Side-chain recognition between a minibinder and a bS18 acetyltransferase

The target was [ribosomal protein bS18]-alanine N-acetyltransferase from Acidobacteriota: MRPSDLDEVLAIEEASFSVPWSRESFLFELQANPYARNFVMRRGGSVVAFACVWVVDDELKINNIAVGAAVRRKGHGSALLRWILDYGRSVQCTEATLEVRPSNRSARALYAAFGFEVVGRRKGYYRDTHEDAILMAVDL

The starting binder was a helical protein of 70 residues: MSEEMEKIARKYVKLGMKFYTEPEKAIRYVALIVDFMRKNNPKNEEELREYLREQLKKRGDEELIRKFLR

Structure prediction before any mutation:
Amino acid sequence: MRPSDLDEVLAIEEASFSVPWSRESFLFELQANPYARNFVMRRGGSVVAFACVWVVDDELKINNIAVGAAVRRKGHGSALLRWILDYGRSVQCTEATLEVRPSNRSARALYAAFGFEVVGRRKGYYRDTHEDAILMAVDL
Amino acid sequence: MSEEMEKIARKYVKLGMKFYTEPEKAIRYVALIVDFMRKNNPKNEEELREYLREQLKKRGDEELIRKFLR
Repeated sequence: MRPSDLDEVLAIEEASFSVPWSRESFLFELQANPYARNFVMRRGGSVVAFACVWVVDDELKINNIAVGAAVRRKGHGSALLRWILDYGRSVQCTEATLEVRPSNRSARALYAAFGFEVVGRRKGYYRDTHEDAILMAVDL
Repeated sequence: MSEEMEKIARKYVKLGMKFYTEPEKAIRYVALIVDFMRKNNPKNEEELREYLREQLKKRGDEELIRKFLR
């Protein structure tokens, strides 16, 4: 991911989430955060999916992952997630973690298919719905 | 920055990863660590802890302080 991708990334972000990240947050991750690794998936020169992850010691944290609405359910989410986990292995991560809404059943199913298991829950965490956050992890 | 201080910085980044499940809050917290370490080149863990206590208190983010940064 590069700063020049941010208009397309923000379009996907804003279409995907009720509480989208700010441009400032993406810029910090791209330009200032030494722990951040940021990926885009392209098709025909256009950004169709993206992910923002942290690598800290042996832990891979998936902070954001989204697929463009026009290309959902075509395997792009699975392909991106596989790439991210393979990347984590290549840099000696031994665990990947993420948070997901209970209501996001398709994302939970995707994560479970990659071996993610529930390891915790945080009550009332999401600002828009006051849903709990489900914490999931997988050994790499 | 020394290798010891890099390890200390990662310790506190991991603390925020566990504490903040909302990623943008974690990002803002990590920004405090990154900016302080870059600009101040601290010599020990207590300098970083004191800075985090001060900045988080200003933001009203007292739960992390009470649990981990006393």

The site combined target strands (Trp54, Val56, Glu59, Lys61, Asn63, Glu99, Arg122), helical residues (Ser25, Phe28, Glu29) and loops (Trp21, Ser22, Tyr35, Asp57, Tyr125). The binder met it with its first two helices and the loop joining them. Every structure here was computed rather than measured, so each effect on binding is a prediction.

1. The first candidate had tyrosine in place of Met17, which lay in helix 1 against the target's Trp54, Val56, Glu59 and Lys61, and aspartate in place of Thr21, a loop residue that hydrogen-bonded to target Tyr125 and contacted Glu99, Arg122, Ala133 and Leu135. It was predicted to bind more weakly and was set aside. Tyr17 hydrogen-bonded to Glu59, but Asp21 retained only Arg122. A carboxylate may have been unwelcome near Glu99, though either edit could have been responsible.

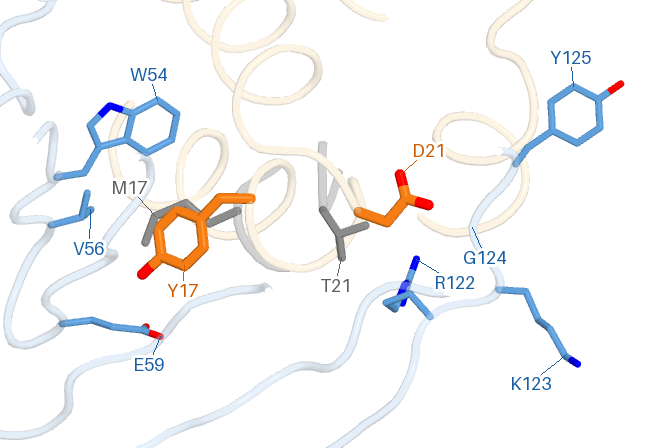
Tyrosine in place of Met17 and aspartate in place of Thr21 near target Trp54, Glu59 and Arg122, with old side chains gray, new ones orange and target residues blue. Dashes in these pictures mark polar contacts in a single prediction; the discussion ignores those that don't recur across predictions.

2. Alanine went in place of both Thr21 and Pro23, the latter resting on the target's Trp21 and Asn63 at the start of helix 2. Predicted to bind more tightly, this candidate became the current lead. Ala21 kept a backbone hydrogen bond to Tyr125 while shedding most other partners, and Ala23 kept proline's contacts. Smaller residues may have let the turn settle more easily, but the contacts alone did not explain the gain.

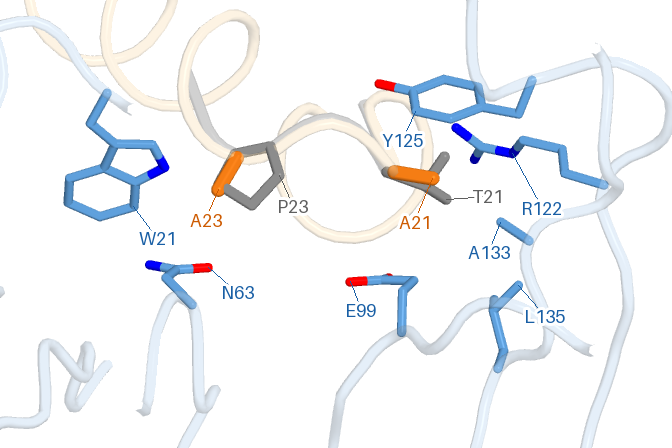
Alanine in place of Thr21 and Pro23, with target Trp21, Asn63 and Tyr125.

3. Next came tyrosine in place of Lys14, which touched target Val56 and formed a salt bridge with Asp57, and lysine in place of Ile27, which sat against the target's Trp21, Phe28 and Glu29. The pair was predicted to impair binding severely and was dropped. No reliable bound arrangement emerged. Losing an ion pair and pushing a charge between aromatic rings were both plausible causes.

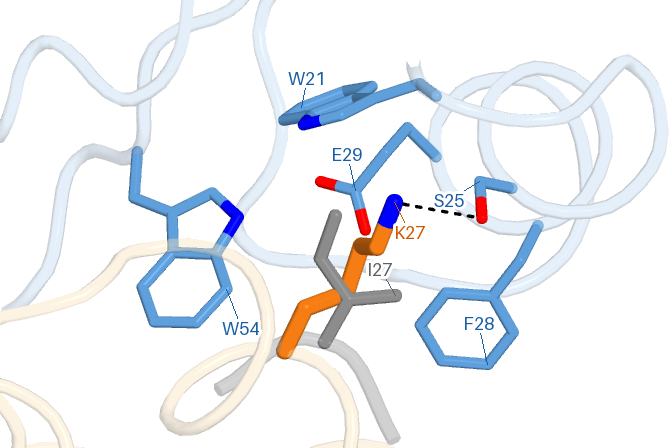
Lysine in place of Ile27, with target Trp21, Phe28 and Glu29.

4. This candidate carried aspartate in place of Lys18, whose backbone hydrogen-bonded to target Arg122, and isoleucine in place of Val30, which contacted target Tyr35 and Trp54. It was predicted to bind worse, so the current lead stood. The backbone bond survived, Ile30 lost Tyr35, and binder Lys14 switched its salt bridge from Asp57 to Glu59. Isoleucine may have fitted less well, or aspartate, a poor helix former, may have unsettled helix 1.

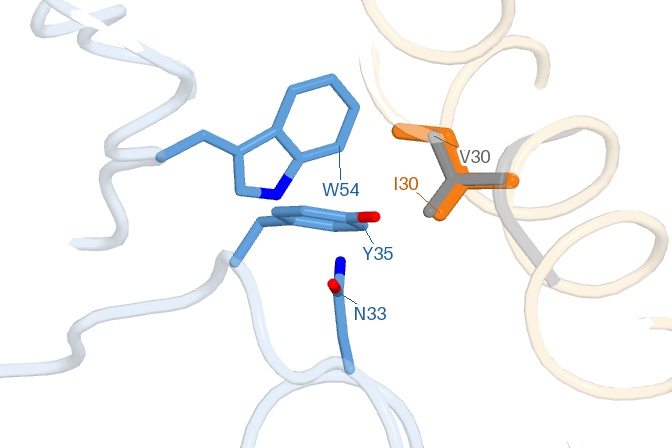
Isoleucine in place of Val30, with target Tyr35 and Trp54.

5. Aspartate in place of Glu22, a loop residue that now only grazed target Tyr125, was combined with glutamate in place of Lys25, which had no lasting target partner in helix 2. Predicted binding was essentially unchanged, and neither edit was kept. Asp22 brushed Tyr125 and Tyr126, while Glu25 found no steady contact.

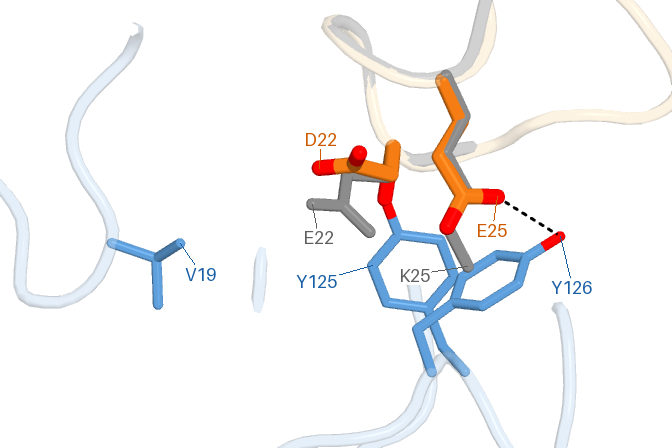
Aspartate in place of Glu22 and glutamate in place of Lys25, with target Tyr125 and Tyr126.

6. The same two edits returned with valine in place of Ile8 (helix 1) and phenylalanine in place of Leu64 (helix 4), positions with no steady target contact. This combination was predicted to improve binding and became the current lead. Asp22 now lay against target Tyr125 and made a backbone hydrogen bond to it, and Glu25 hydrogen-bonded to the same residue. Val8 and Phe64 stayed off the interface. Since the acidic pair alone had made little difference, one or both hydrophobic edits probably helped indirectly, perhaps by adjusting how the helices presented the loop.

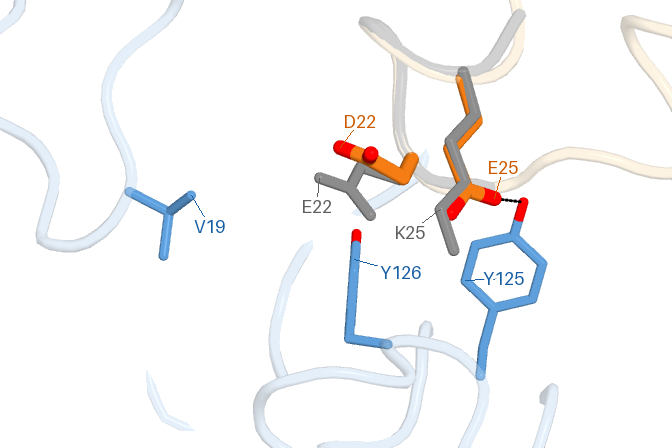
Aspartate in place of Glu22 and glutamate in place of Lys25, beside target Val19, Tyr125 and Tyr126.

7. Four residues grew: valine in place of Ala9, which skimmed target Tyr35; tryptophan in place of Ala21, by then against target Glu99 and Tyr125; tyrosine in place of Ile27, on the Trp21 and Phe28 patch; and phenylalanine in place of Ala31, also on Phe28. The candidate was predicted to bind far more weakly and was discarded. The new tryptophan reached widely, from Gly120 to Leu135, but Tyr27 lost the target's Trp21 and Glu29. Binder Glu24 also lost Trp21 and its bond to the Ser22 backbone, suggesting that the added bulk displaced helix 2.

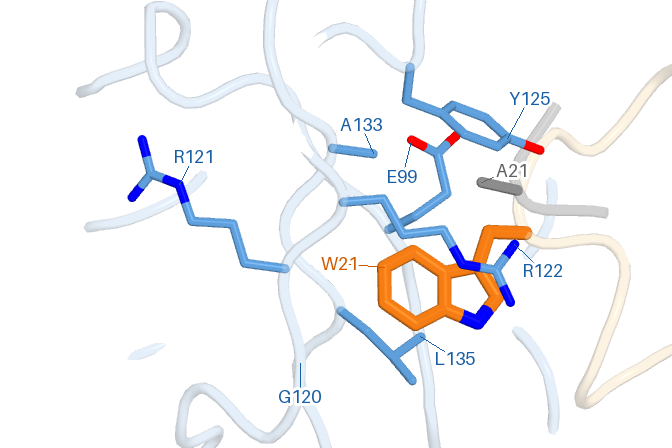
Tryptophan in place of Ala21, with target Glu99, Arg122, Tyr125 and Leu135.

8. Leucine in place of Phe19, whose backbone hydrogen-bonded to target Arg122, accompanied leucine in place of Glu25, the hydrogen-bond partner of target Tyr125. These edits were predicted to impair binding greatly and were not retained. Leu19 preserved the backbone bond, whereas Leu25, lacking a polar group, left Tyr125. That loss probably mattered, although the Phe19 ring may also have supported the binder's fold.

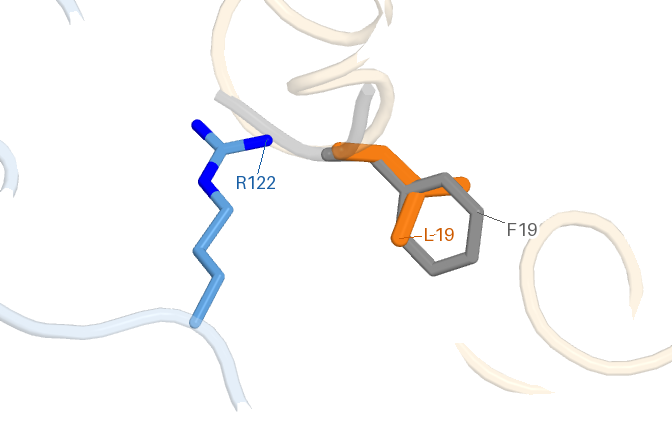
Leucine in place of Phe19, with target Arg122.

9. The edits were isoleucine in place of Met17, on the target strands; glycine in place of Ala21, beside Glu99 and Tyr125; leucine in place of Ala31, on Phe28; and asparagine in place of Glu24, which touched the target's Trp21 and hydrogen-bonded to Ser22 and Ser25. The result was predicted to bind much worse and was rejected. The model gave no dependable placement for the binder. Shortening the serines' partner, loosening the loop or crowding either packing site could each have contributed.

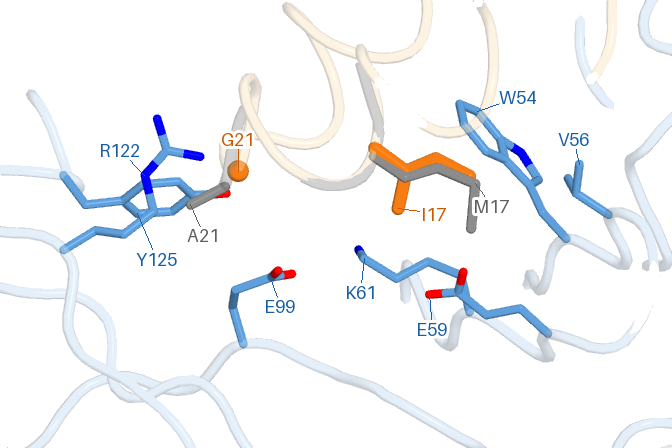
Isoleucine in place of Met17 and glycine in place of Ala21, with target Trp54, Val56, Glu99 and Tyr125.

10. Glutamate in place of Lys18, now only marginally near target Arg122, was paired with asparagine in place of Arg70, the terminal residue, which had no steady target contact. The candidate was predicted to bind about as well and was not adopted. Glu18 met Arg122 through a backbone hydrogen bond, which may explain why reversing the charge mattered little. Binder Lys14 again traded Asp57 for Glu59, so that exchange was unlikely to explain the decline in candidate 4.

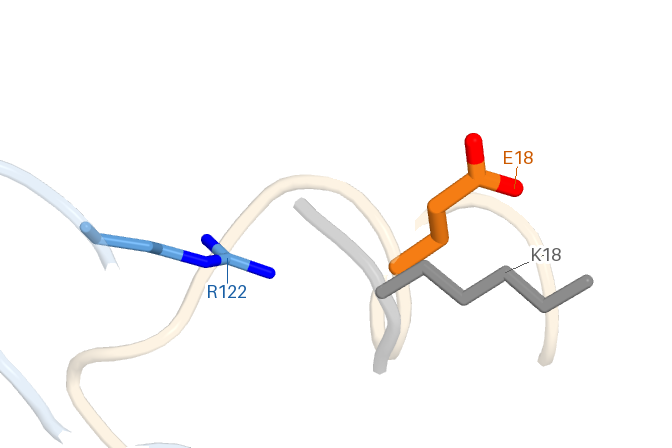
Glutamate in place of Lys18, with target Arg122.

11. Helix 1 received valine in place of Ala9, near target Tyr35; tyrosine in place of Arg10, which contacted Tyr35 and Val56 and paired with Asp57; and arginine in place of Lys14, on Val56 and Asp57. Helix 2 received glutamine in place of Glu25, bonded to Tyr125. The candidate was predicted to bind far worse and went no further. Tyr10 kept the packing without the salt bridge, Arg14 turned to Glu59, and Gln25 only grazed target Arg127. Leaving Asp57 unpaired and losing the Tyr125 bond were both likely costs.

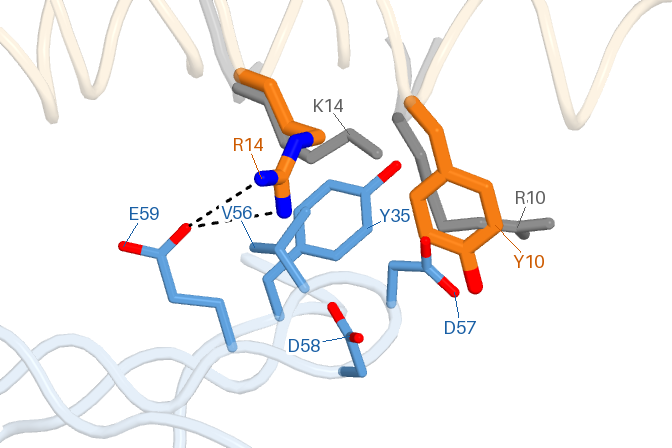
Tyrosine in place of Arg10 and arginine in place of Lys14, with target Tyr35, Val56, Asp57 and Glu59.

12. Proline went in place of Met1 and lysine in place of Arg38, which had initially bonded to the backbone of target Ala32. Neither old residue held a steady target contact in the current lead. Predicted binding hardly moved, and the edits were left behind. Neither replacement engaged the target.

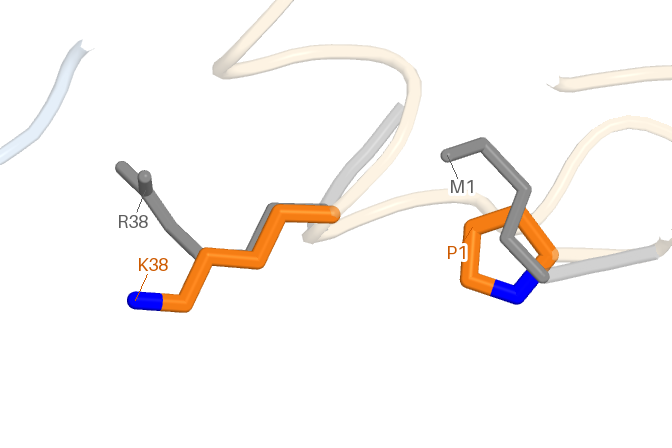
Lysine in place of Arg38 and proline in place of Met1, with no target residue near enough to draw.

13. Tyrosine in place of Leu15 (helix 1) and glutamate in place of Gln55 (helix 3) altered two other positions without regular target partners. This candidate was predicted to bind much as before, so the current lead remained. Both new side chains stayed clear of the target, and the fold apparently tolerated them.

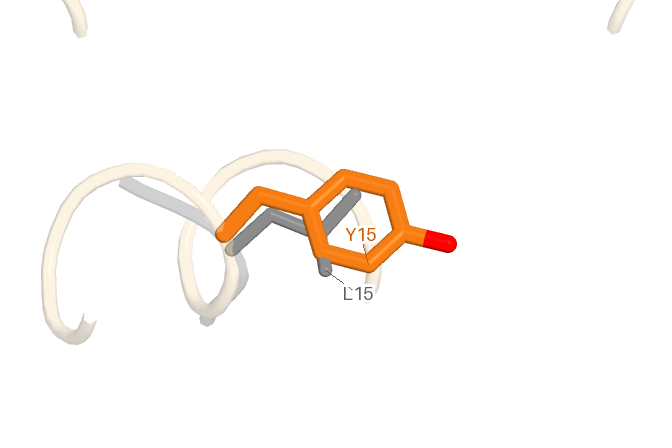
Tyrosine in place of Leu15, with no target residue near enough to draw.

14. Glutamate in place of Lys18, at the fringe of target Arg122, reappeared with alanine in place of Asn40, a helix 2 residue off the interface. The predicted effect was negligible, and neither was carried forward. The backbone bond to Arg122 and the shift of binder Lys14 to Glu59 recurred, again suggesting that position 18 did not need a positive charge.

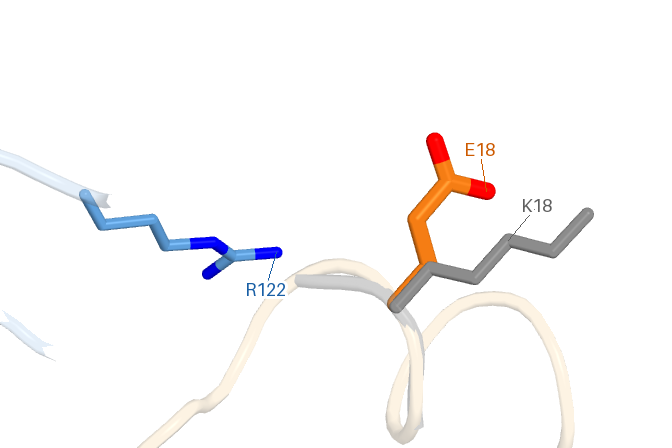
Glutamate in place of Lys18, beside target Arg122.

15. This candidate had glutamine in place of Lys14, paired with target Asp57; glutamate in place of Lys18, near Arg122; histidine in place of Ala23, on Trp21 and Asn63; and glycine in place of Ala31, on Phe28. It was predicted to bind much more weakly and was abandoned. Gln14 exchanged the salt bridge for a hydrogen bond to the Val56 backbone, and Gly31 scarcely reached Phe28. His23 gained Trp54 and a hydrogen bond to Glu29, but binder Glu24 lost its packing on Trp21 and Ser25, and binder Ala26 left Trp54. Histidine may have wedged helix 2 away. Glu18, tolerated earlier, was the least likely cause.

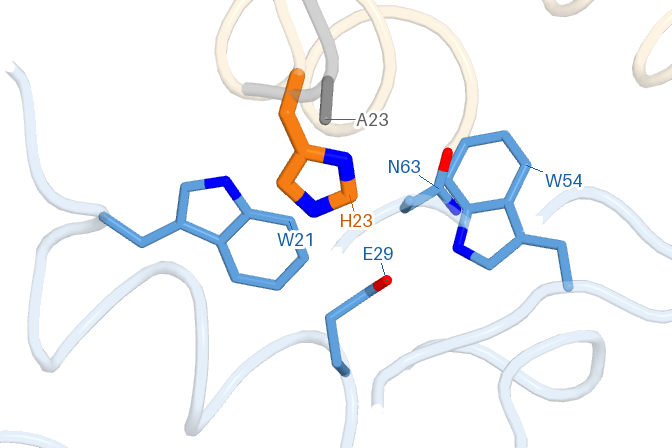
Histidine in place of Ala23, with target Trp21, Glu29, Trp54 and Asn63.

16. Lysine went in place of Arg10, on target Tyr35, Val56 and Asp57; threonine in place of Ala21, beside Glu99 and Tyr125; asparagine in place of Glu24, bonded to the serines; and proline in place of Ala31, on Phe28. Together they were predicted to impair binding sharply and were not kept. Lys10 held Asp57 but lost Tyr35, and Asn24 gave up both serines for a hydrogen bond to the target's Trp21. Thr21 left Tyr125 and bonded to Lys61 and Glu99, while binder Asp22 came close to the like charge of Glu99. Binder Phe19 lost Arg122, and Ile27 lost Phe28. The loop appeared to have shifted, and proline may also have distorted helix 2.

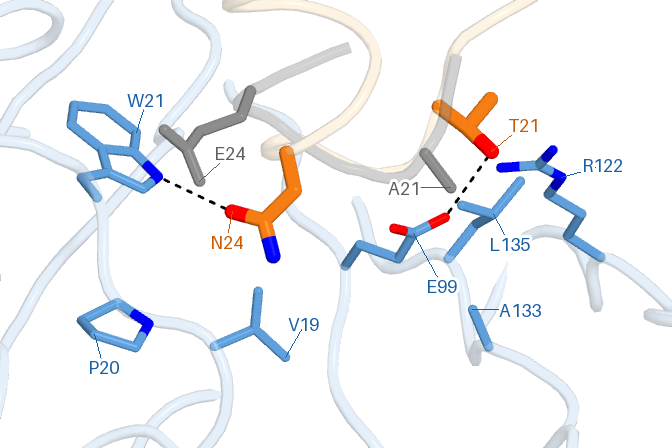
Threonine in place of Ala21 and asparagine in place of Glu24, with target Trp21, Glu99 and Arg122.

The best design overall was candidate 6, with Val8, Ala21, Asp22, Ala23, Glu25 and Phe64. It was predicted to bind more tightly than the starting binder, and its interface was modelled with confidence: MSEEMEKVARKYVKLGMKFYADAEEAIRYVALIVDFMRKNNPKNEEELREYLREQLKKRGDEEFIRKFLR

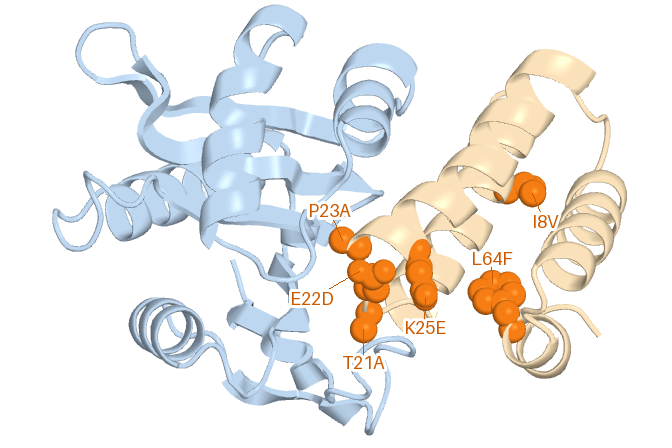
The final complex, with the target pale blue, the binder pale orange and side chains that differ from the start as orange spheres.

For this target, the predictions favored a close-fitting binder with well-placed charges, although grouped edits left individual contributions uncertain. On helix 1, they favored basic Arg10 and Lys14 facing the target's acidic Asp57 and Glu59, with nonpolar Val13 and Met17 over the Tyr35, Val56 and Trp54 surface. Around the turn, they favored small alanines at 21 and 23, backbone bonds from Phe19 to target Arg122 and from Asp22 to Tyr125, and glutamates at 24 and 25 reaching the target's serines and Tyr125, respectively. On helix 2, compact nonpolar Ala26, Ile27, Val30, Ala31 and Val34 covered the target's aromatic residues, while Val8 and Phe64 may have helped from outside the interface.

The changes to avoid were those found in candidates predicted to bind worse: bulk at 21, 23, 27, 30 or 31, charge at 21 or 27, glycine or proline at 31, replacement of Met17 or Phe19, and neutral residues at 10, 14, 24 or 25. New contacts did not help predicted binding when established ones were lost alongside them.